The nanobody covered a tyrosine-rich surface of a Bacillales NAD(P)H nitroreductase, formed by helices, neighbouring loops and a strand bearing an arginine. All structures and outcomes here were model predictions, so experiments might show different effects on binding.

Target sequence: MAIQTTIQERRTVRELETTSIPRETLYKLLEIASYAPFHSKQEPWHVTIIEDPNEKQHFLEQVLVSYQRTGVTSNYTEEQHEKLRQSYTSYYHDTPLHLLVTTDREDTEKKQLESVGATSAFIQNLQLSAWEEEIGVVWRTNPYIFDEEFGRAMGVPEDQKMIGSLHLGYPKRVPKKKERKSVESWTQTLNQVLGIE

Starting nanobody: QVQLVESGGGLVQAGGSLRLSCAASGSIFDDYLTGWYRQAPGKQRELVAAIFPEDIIDYADSVKGRFTLSRDNAKNTVYLQMNSLKPEDTAVYYCNVTLDTDYWGQGTQVTVSS

Predicted complex (target, then binder):
């Protein structure tokens, strides 16, 4: 099986079965993902596993508190808040595995770009490896990812920054392929950009 | 400022289908509540279907299995596919986006005859 086929066929999967992912399978996928390249002295990525019902409940509660803090839900009616809590409780608990992925916080734009880039490569490796195990992933960067108080409540050290939350499970449904623009629509030579020739 | 324009309402016989559209003048952010409400004469406005942040969709019990909410971000449009329509579904249907305040469309009439 060619790597190119896996890259082209992988889909973001939001509709997941409740079936647990074996811990040994997860650790295998994380090990494979750790072969992402990085410029720092050591791997900049960090992973928090959220799997037990109490862990999922804490995660859910902090997401909802963060949405209120960041304004996402501040204008909801009481009924909308009730429906939000009901729907999110089902989704977060029915999802078999969540990961919170962070990277080292850096003090220069260059180092931070490199740290974020490396951690994003790690996440993409994880998504591809998971797909080969028939495990679907959605990578979220919703507002709670940028909320430092959410980070503290999830135990993220101050020397790390959150990159995303991942929801993993076996797919209930695989989404249809989205078309990609032609390569020519986003690729130019430098001469083309500069108007030379 | 967000402006919302509903379309797709009309008269249909019971058992029929309609597809409502809600076009937004600005981008509909996937971190905000978007959805459909309806108001029948003499009744309070009620939620029909909503898409919450993270693409989690909630349906009113009375429409589950018959109505489908979807979103096309490329067109800045939210759709409500209404199948197996009943006379009880007769109402003005409003599109809503909840951001810093609620934004509402003008409404579109759906009438289901027996």
């Amino acid at each position: 099986m060619a790597i190119q086929t896996t890259i082209q066929e992988r889909r973001t999967v939001r509709e997941l079965e409740t079936t647990s992912i074996p811990r040994e399978t997860l650790y295998k996928l994380l090990e494979i993902a750790s072969y992402a390249p990085f410029h720092s002295k050591q791997e900049p990525w960090h992973v928090t596993i959220i799997e037990d019902p109490n862990e999922k409940q804490h995660f859910l509660e902090q997401v909802l508190v963060s949405y209120q803090r960041t304004g996402v839900t501040s204008n909801y009616t009481e009924e909308q808040h009730e429906k939000l809590r009901q729907s999110y409780t089902s989704y977060y608990h029915d999802t078999p595995l969540h990961l919170l992925v962070t990277t080292d916080r850096e003090d220069t734009e260059k180092k931070q770009l490199e740290s974020v880039g490396a951690t994003s490569a790690f996440i993409q490796n994880l998504q591809l490896s998971a797909w080969e195990e028939e495990i679907g992933v959605v990578w979220r960067t919703n507002p709670y990812i940028f909320d430092e108080e959410f980070g503290r409540a999830m135990g993220v050290p101050e020397d790390q920054k959150m990159i995303g939350s991942l929801h993993l499970g076996y797919p209930k449904r695989v989404p249809k392929k989205k078309e990609r623009k032609s390569v020519e629509s986003w690729t130019q030579t430098l001469n083309q950009v500069l108007g030379i020739e | 400022q967000v402006q919302l324009v509903e379309s797709g309402g009309g008269l249909v016989q019971a058992g029929g289908s309609l597809r409502l559209s809600c076009a937004a003048s600005g981008s509909i952010f996937d971190d905000y509540l978007t959805g459909w409400y309806r108001q029948a004469p003499g009744k309070q406005r009620e939620l029909v279907a909503a898409i919450f942040p993270e693409d989690i969709i909630d349906y009113a019990d009375s429409v589950k299995g018959r109505f489908t909410l979807s979103r096309d971000n490329a067109k800045n449009t939210v759709y409500l596919q209404m199948n197996s329509l009943k006379p009880e579904d007769t109402a003005v249907y409003y599109c809503n986006v909840t951001l810093d305040t609620d934004y509402w469309g003008q409404g579109t009439q759906v009438t289901v005859s027996s």

Residues were numbered sequentially along each chain, not by an antibody scheme. Every change was made in the binder, on the best design so far, called the parent sequence.

## Variant 1

Together, F52Y, D55V and T98I pushed predicted binding sharply downward. In the parent sequence, F52 in CDR2 lay against target Y76, K83, L84 and Y88, D55 paired with target R14, and T98 in CDR3 touched target N75 and Y76. Valine could not preserve the charge pair, but without a reliable pose no single change could be blamed.

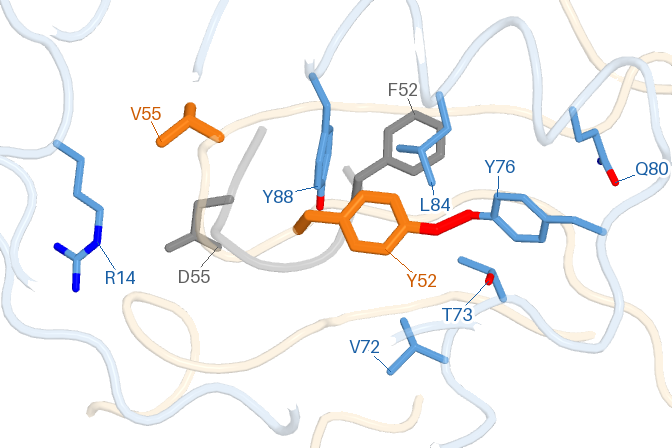
F52Y and D55V near R14, Y76, L84 and Y88, with old side chains gray, new ones orange and target residues blue. Dashes in these pictures mark polar contacts in a single prediction; a bond that most other predictions lack is treated as absent in the text.

## Variant 2

With F52I, Y59F and T101A, the parent sequence remained much the better predicted binder. The variant could not be placed confidently. Y59 and T101 had only grazed the target, making the loss of the well-packed F52 ring the likeliest cause, though it was not isolated.

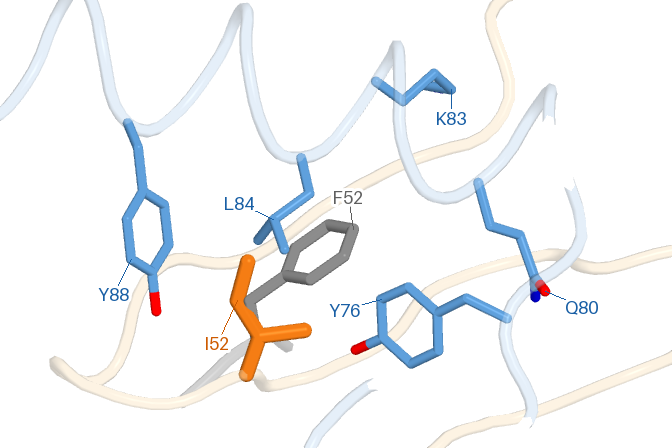
F52I beside target Y76, K83, L84 and Y88.

## Variant 3

T34A with T101S was a predicted improvement and became the parent sequence. Position 34 in CDR1 had no steady target contact before or after, and S101 in CDR3 brushed target N75 as threonine had. The contacts did not explain the gain.

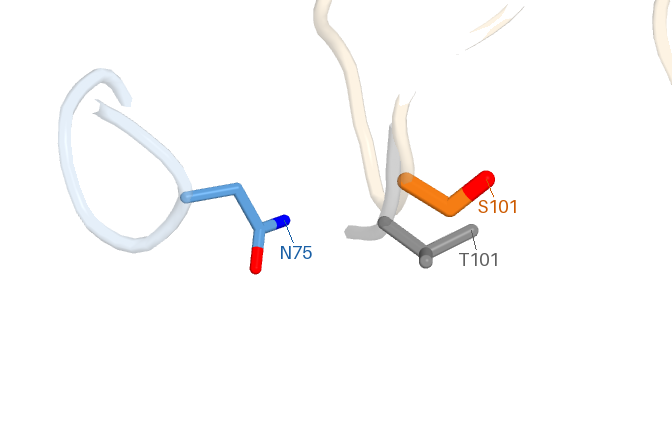
T101S beside target N75.

## Variant 4

E54D and D100V drove modelled binding down. E54 in CDR2 had hydrogen-bonded to target Y67 and Y92 and formed a salt bridge with R140. Aspartate, one carbon shorter, kept those tyrosine bonds but lost the bridge, suggesting that reach mattered. The pose also shifted, and position 100 lost its backbone bond to target N75, so either change could have contributed.

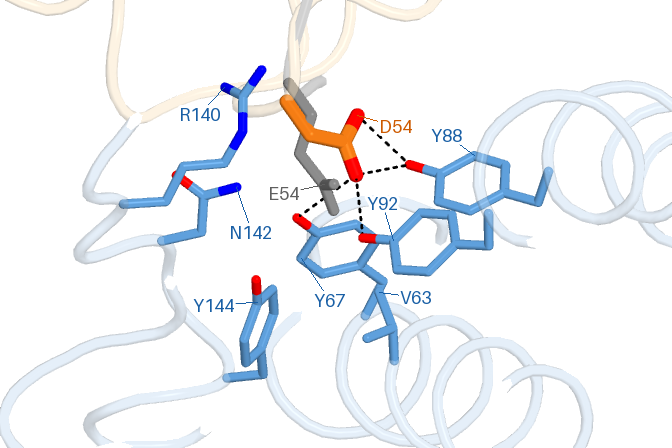
E54D among target Y67, Y88, Y92 and R140.

## Variant 5

L33H left the parent sequence ahead in predicted binding. Like leucine, histidine at this CDR1 position rested on target Y76 and Q80, and it added a hydrogen bond to Q80. That bond may not have repaid the cost of shielding a polar ring from water.

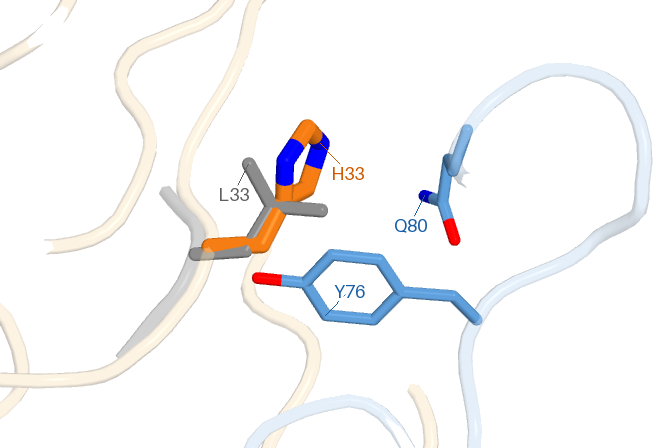
L33H beside target Y76 and Q80.

## Variant 6

T98V was a computed advance on the parent sequence and was kept. Threonine had touched only target N75 in that parent, whereas valine reached Y76 too. Replacing a hydroxyl with a methyl group preserved the shape and probably offered a better partner for the aromatic ring.

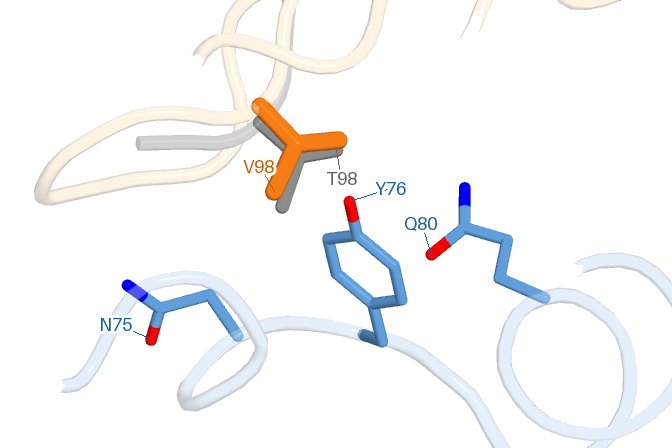
T98V beside target N75, Y76 and Q80.

## Variant 7

L33W, F52V and V98S moved predicted binding downward. Tryptophan added contact with target K83, but V52 held only L84 and Y88, giving up Y76 and K83. S98 exchanged packing on target N75 for a hydrogen bond to Q80. Thinner nonpolar packing at 52 and 98 plausibly outweighed the additions.

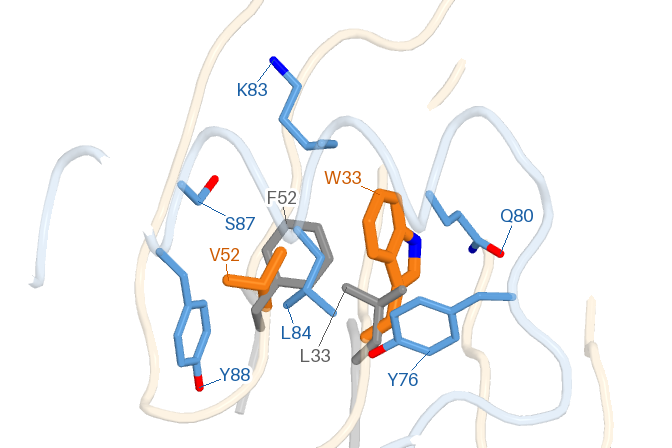
F52V and L33W near target Y76, Q80, K83, L84 and Y88.

## Variant 8

Against L33S, the parent sequence was expected to be the better binder. Serine lost leucine's contacts with target Y76 and Q80 and met V72 in a shifted pose, while binder D31 left target N142 and P143 for R140. Serine was probably too small to brace this part of the interface.

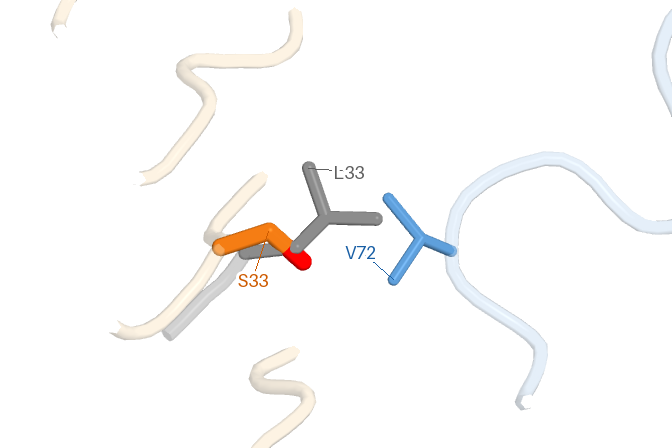
L33S near target V72, with the old binder laid onto the new pose.

## Variant 9

P53Y was a large regression in predicted binding. The CDR2 proline had packed against target Y67, with its backbone hydrogen-bonded to Y88. Tyrosine instead lay against V72, N142 and P143, and binder D31 lost its hold on the latter two. The bulky ring seemed to displace a neighbour, and proline's rigidity may also have been missed.

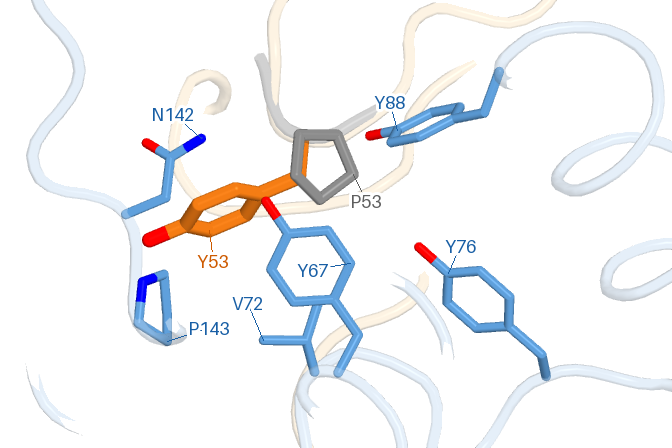
P53Y among target Y67, V72, Y88, N142 and P143.

## Variant 10

E54Y with V98I sent modelled binding steeply down. No dependable pose emerged. A neutral ring could not reproduce the E54 salt bridge to target R140, although the larger side chain at 98 might also have hurt.

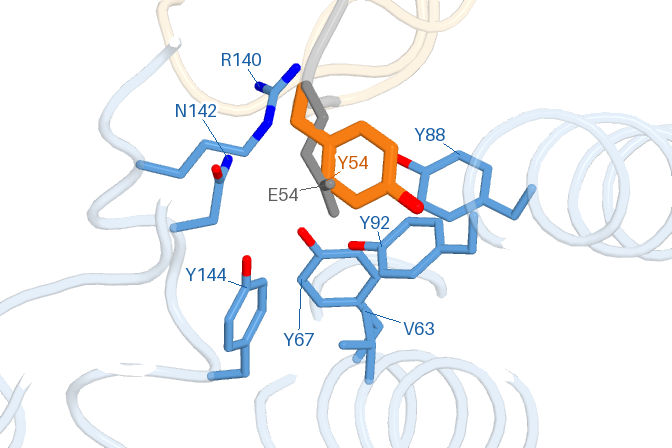
E54Y near target Y67, Y92 and R140, with the variant laid onto the earlier design's pose.

## Variant 11

D31E, L33N and F52P left the parent sequence far ahead as a predicted binder. The variant's placement was uncertain. It lengthened the CDR1 aspartate that bonded to target N142 and removed both nonpolar side chains flanking target Y76, and these effects could not be separated.

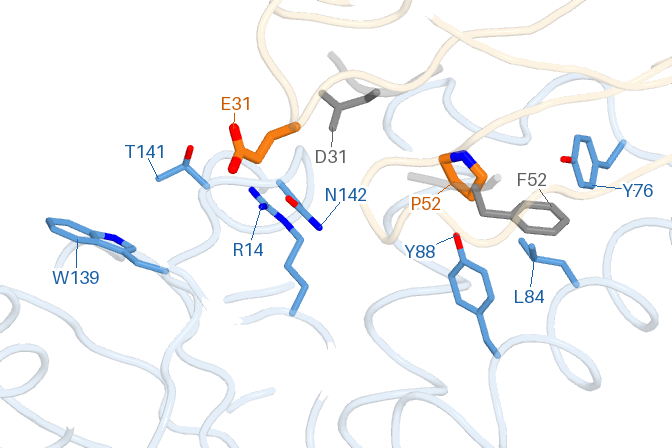
F52P and D31E near target Y76, L84, Y88 and N142.

## Variant 12

L99A improved on the parent sequence in predicted binding and was carried forward. This CDR3 residue hydrogen-bonded to target N75 through its backbone both before and after. The leucine side chain thus appeared dispensable, but the contacts gave no reason for the gain.

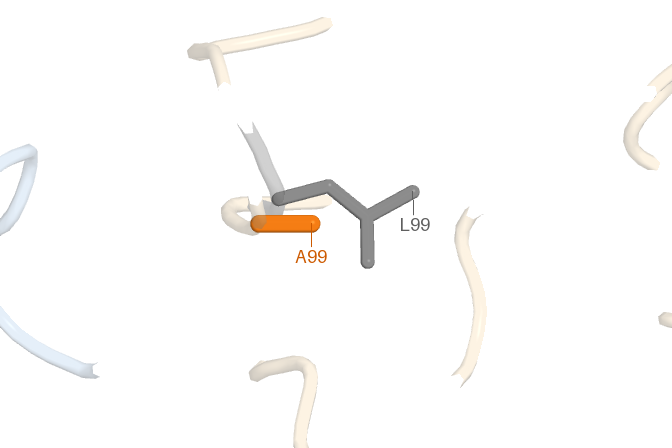
L99A, with no target residue close enough to be drawn.

## Variant 13

D55L pushed computed binding far downward. Leucine still touched target R14 but could not form aspartate's salt bridge. The pose shifted, and the binder lost contacts from D31 to target N142 and P143 and from L33 to Y76. The charge pair apparently helped hold the whole nanobody in position.

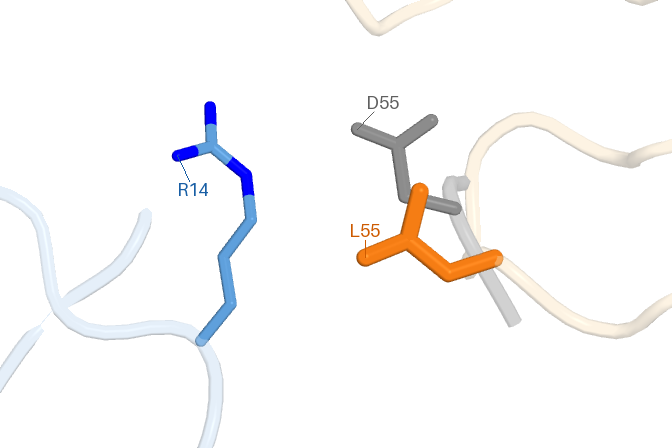
D55L beside target R14.

## Variant 14

With F29S, the parent sequence stayed the stronger predicted binder. Neither side chain at this CDR1 position made steady target contact, yet the pose moved and binder D31 traded target N142 and P143 for R140. An indirect effect on loop shape was possible.

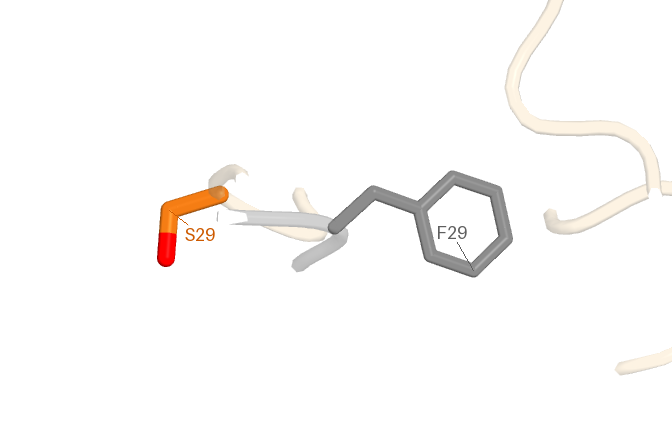
F29S, with the old binder laid onto the new pose and no target residue close enough to be drawn.

## Variant 15

F52E was a major step back in modelled binding. Glutamate hydrogen-bonded to target Y76 and still touched L84, but lost the packing on K83 and Y88 as the pose shifted. This single change suggested that the site preferred a broad nonpolar ring to a charge, despite the nearby lysine.

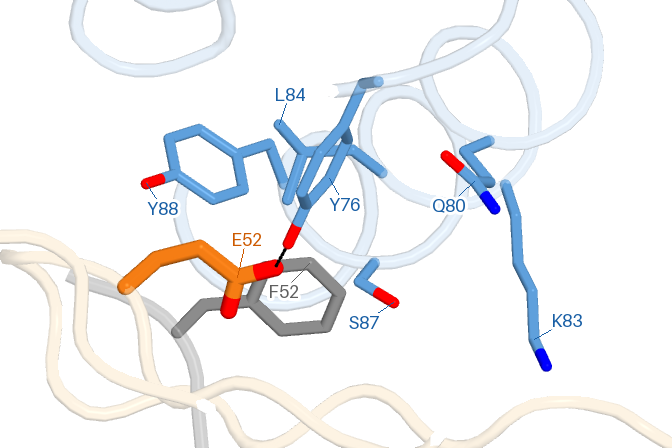
F52E among target Y76, K83, L84 and Y88.

## Variant 16

F29S, L33M and D102S together moved predicted binding upward and gave a new parent sequence. Flexible, nonpolar methionine kept leucine's contacts with target Y76 and Q80. S102 in CDR3 newly grazed target N75, S29 made no steady contact, and binder D58 went from a salt bridge with target K83 to simple packing. F29S had been unfavorable alone, so its companions presumably offset or altered its effect, but neither could be credited individually.

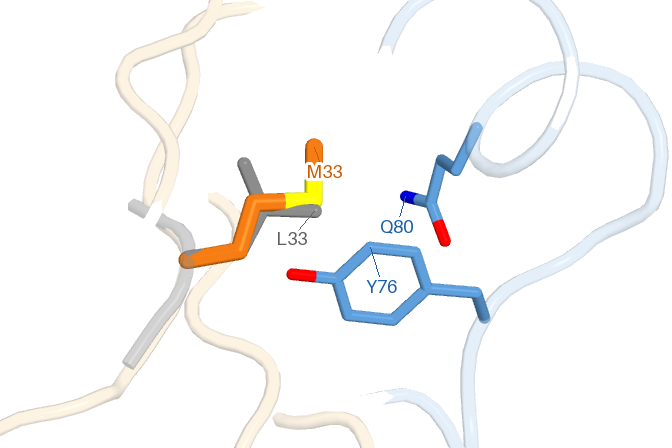
L33M beside target Y76 and Q80.

## Variant 17

F52I, E54W and V98I left the parent sequence much the better binder in the prediction. No trustworthy pose was found. The variant lacked both the ring against target L84 and Y88 and the carboxylate facing R140. Isoleucine at 98 was never tried alone, so its share stayed unknown.

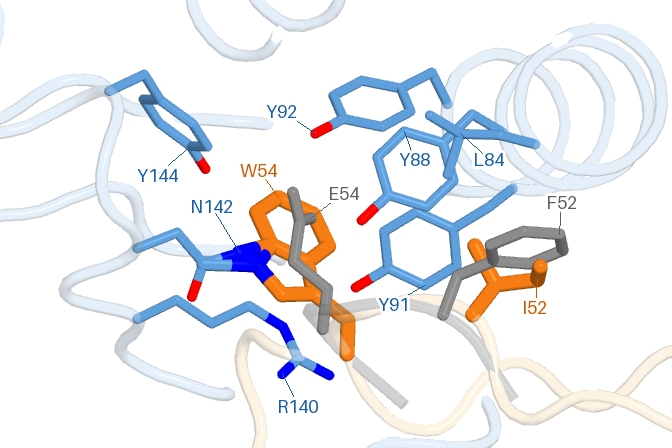
E54W and F52I near target L84, Y88, Y92 and R140.

## What the predictions favored

The best design was variant 16, carrying F29S, L33M, T34A, T98V, L99A, T101S and D102S. It had a confidently modelled interface and was predicted to bind far better than the starting nanobody.

Final sequence: QVQLVESGGGLVQAGGSLRLSCAASGSISDDYMAGWYRQAPGKQRELVAAIFPEDIIDYADSVKGRFTLSRDNAKNTVYLQMNSLKPEDTAVYYCNVVADSSYWGQGTQVTVSS

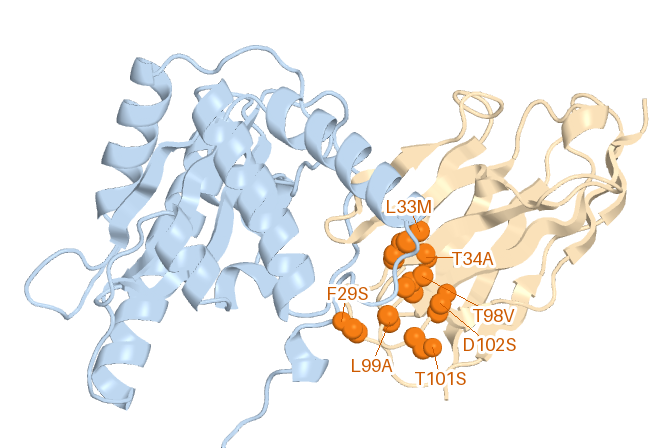
The final complex, with the target pale blue, the binder pale orange and side chains differing from the start as orange spheres.

The predictions favored an intact CDR2 as the core of the interface: phenylalanine at 52 against target Y76, K83, L84 and Y88, compact proline at 53 against Y67, glutamate at 54 reaching R140, Y67 and Y92, and aspartate at 55 paired with R14. Beside them, I56, never varied, covered target S87, Y88 and Y91.

Around that core, they favored medium-sized nonpolar side chains flanking target Y76, with leucine or methionine at 33 and valine at 98. Binder D31 bonded to target N142, and the backbone at 99 and 100 held N75, with alanine sufficient at 99. The changes to avoid were removing the charges at 54 and 55, adding bulk at 53, and trading nonpolar packing at 33 or 52 for polar groups, even ones that made a new hydrogen bond.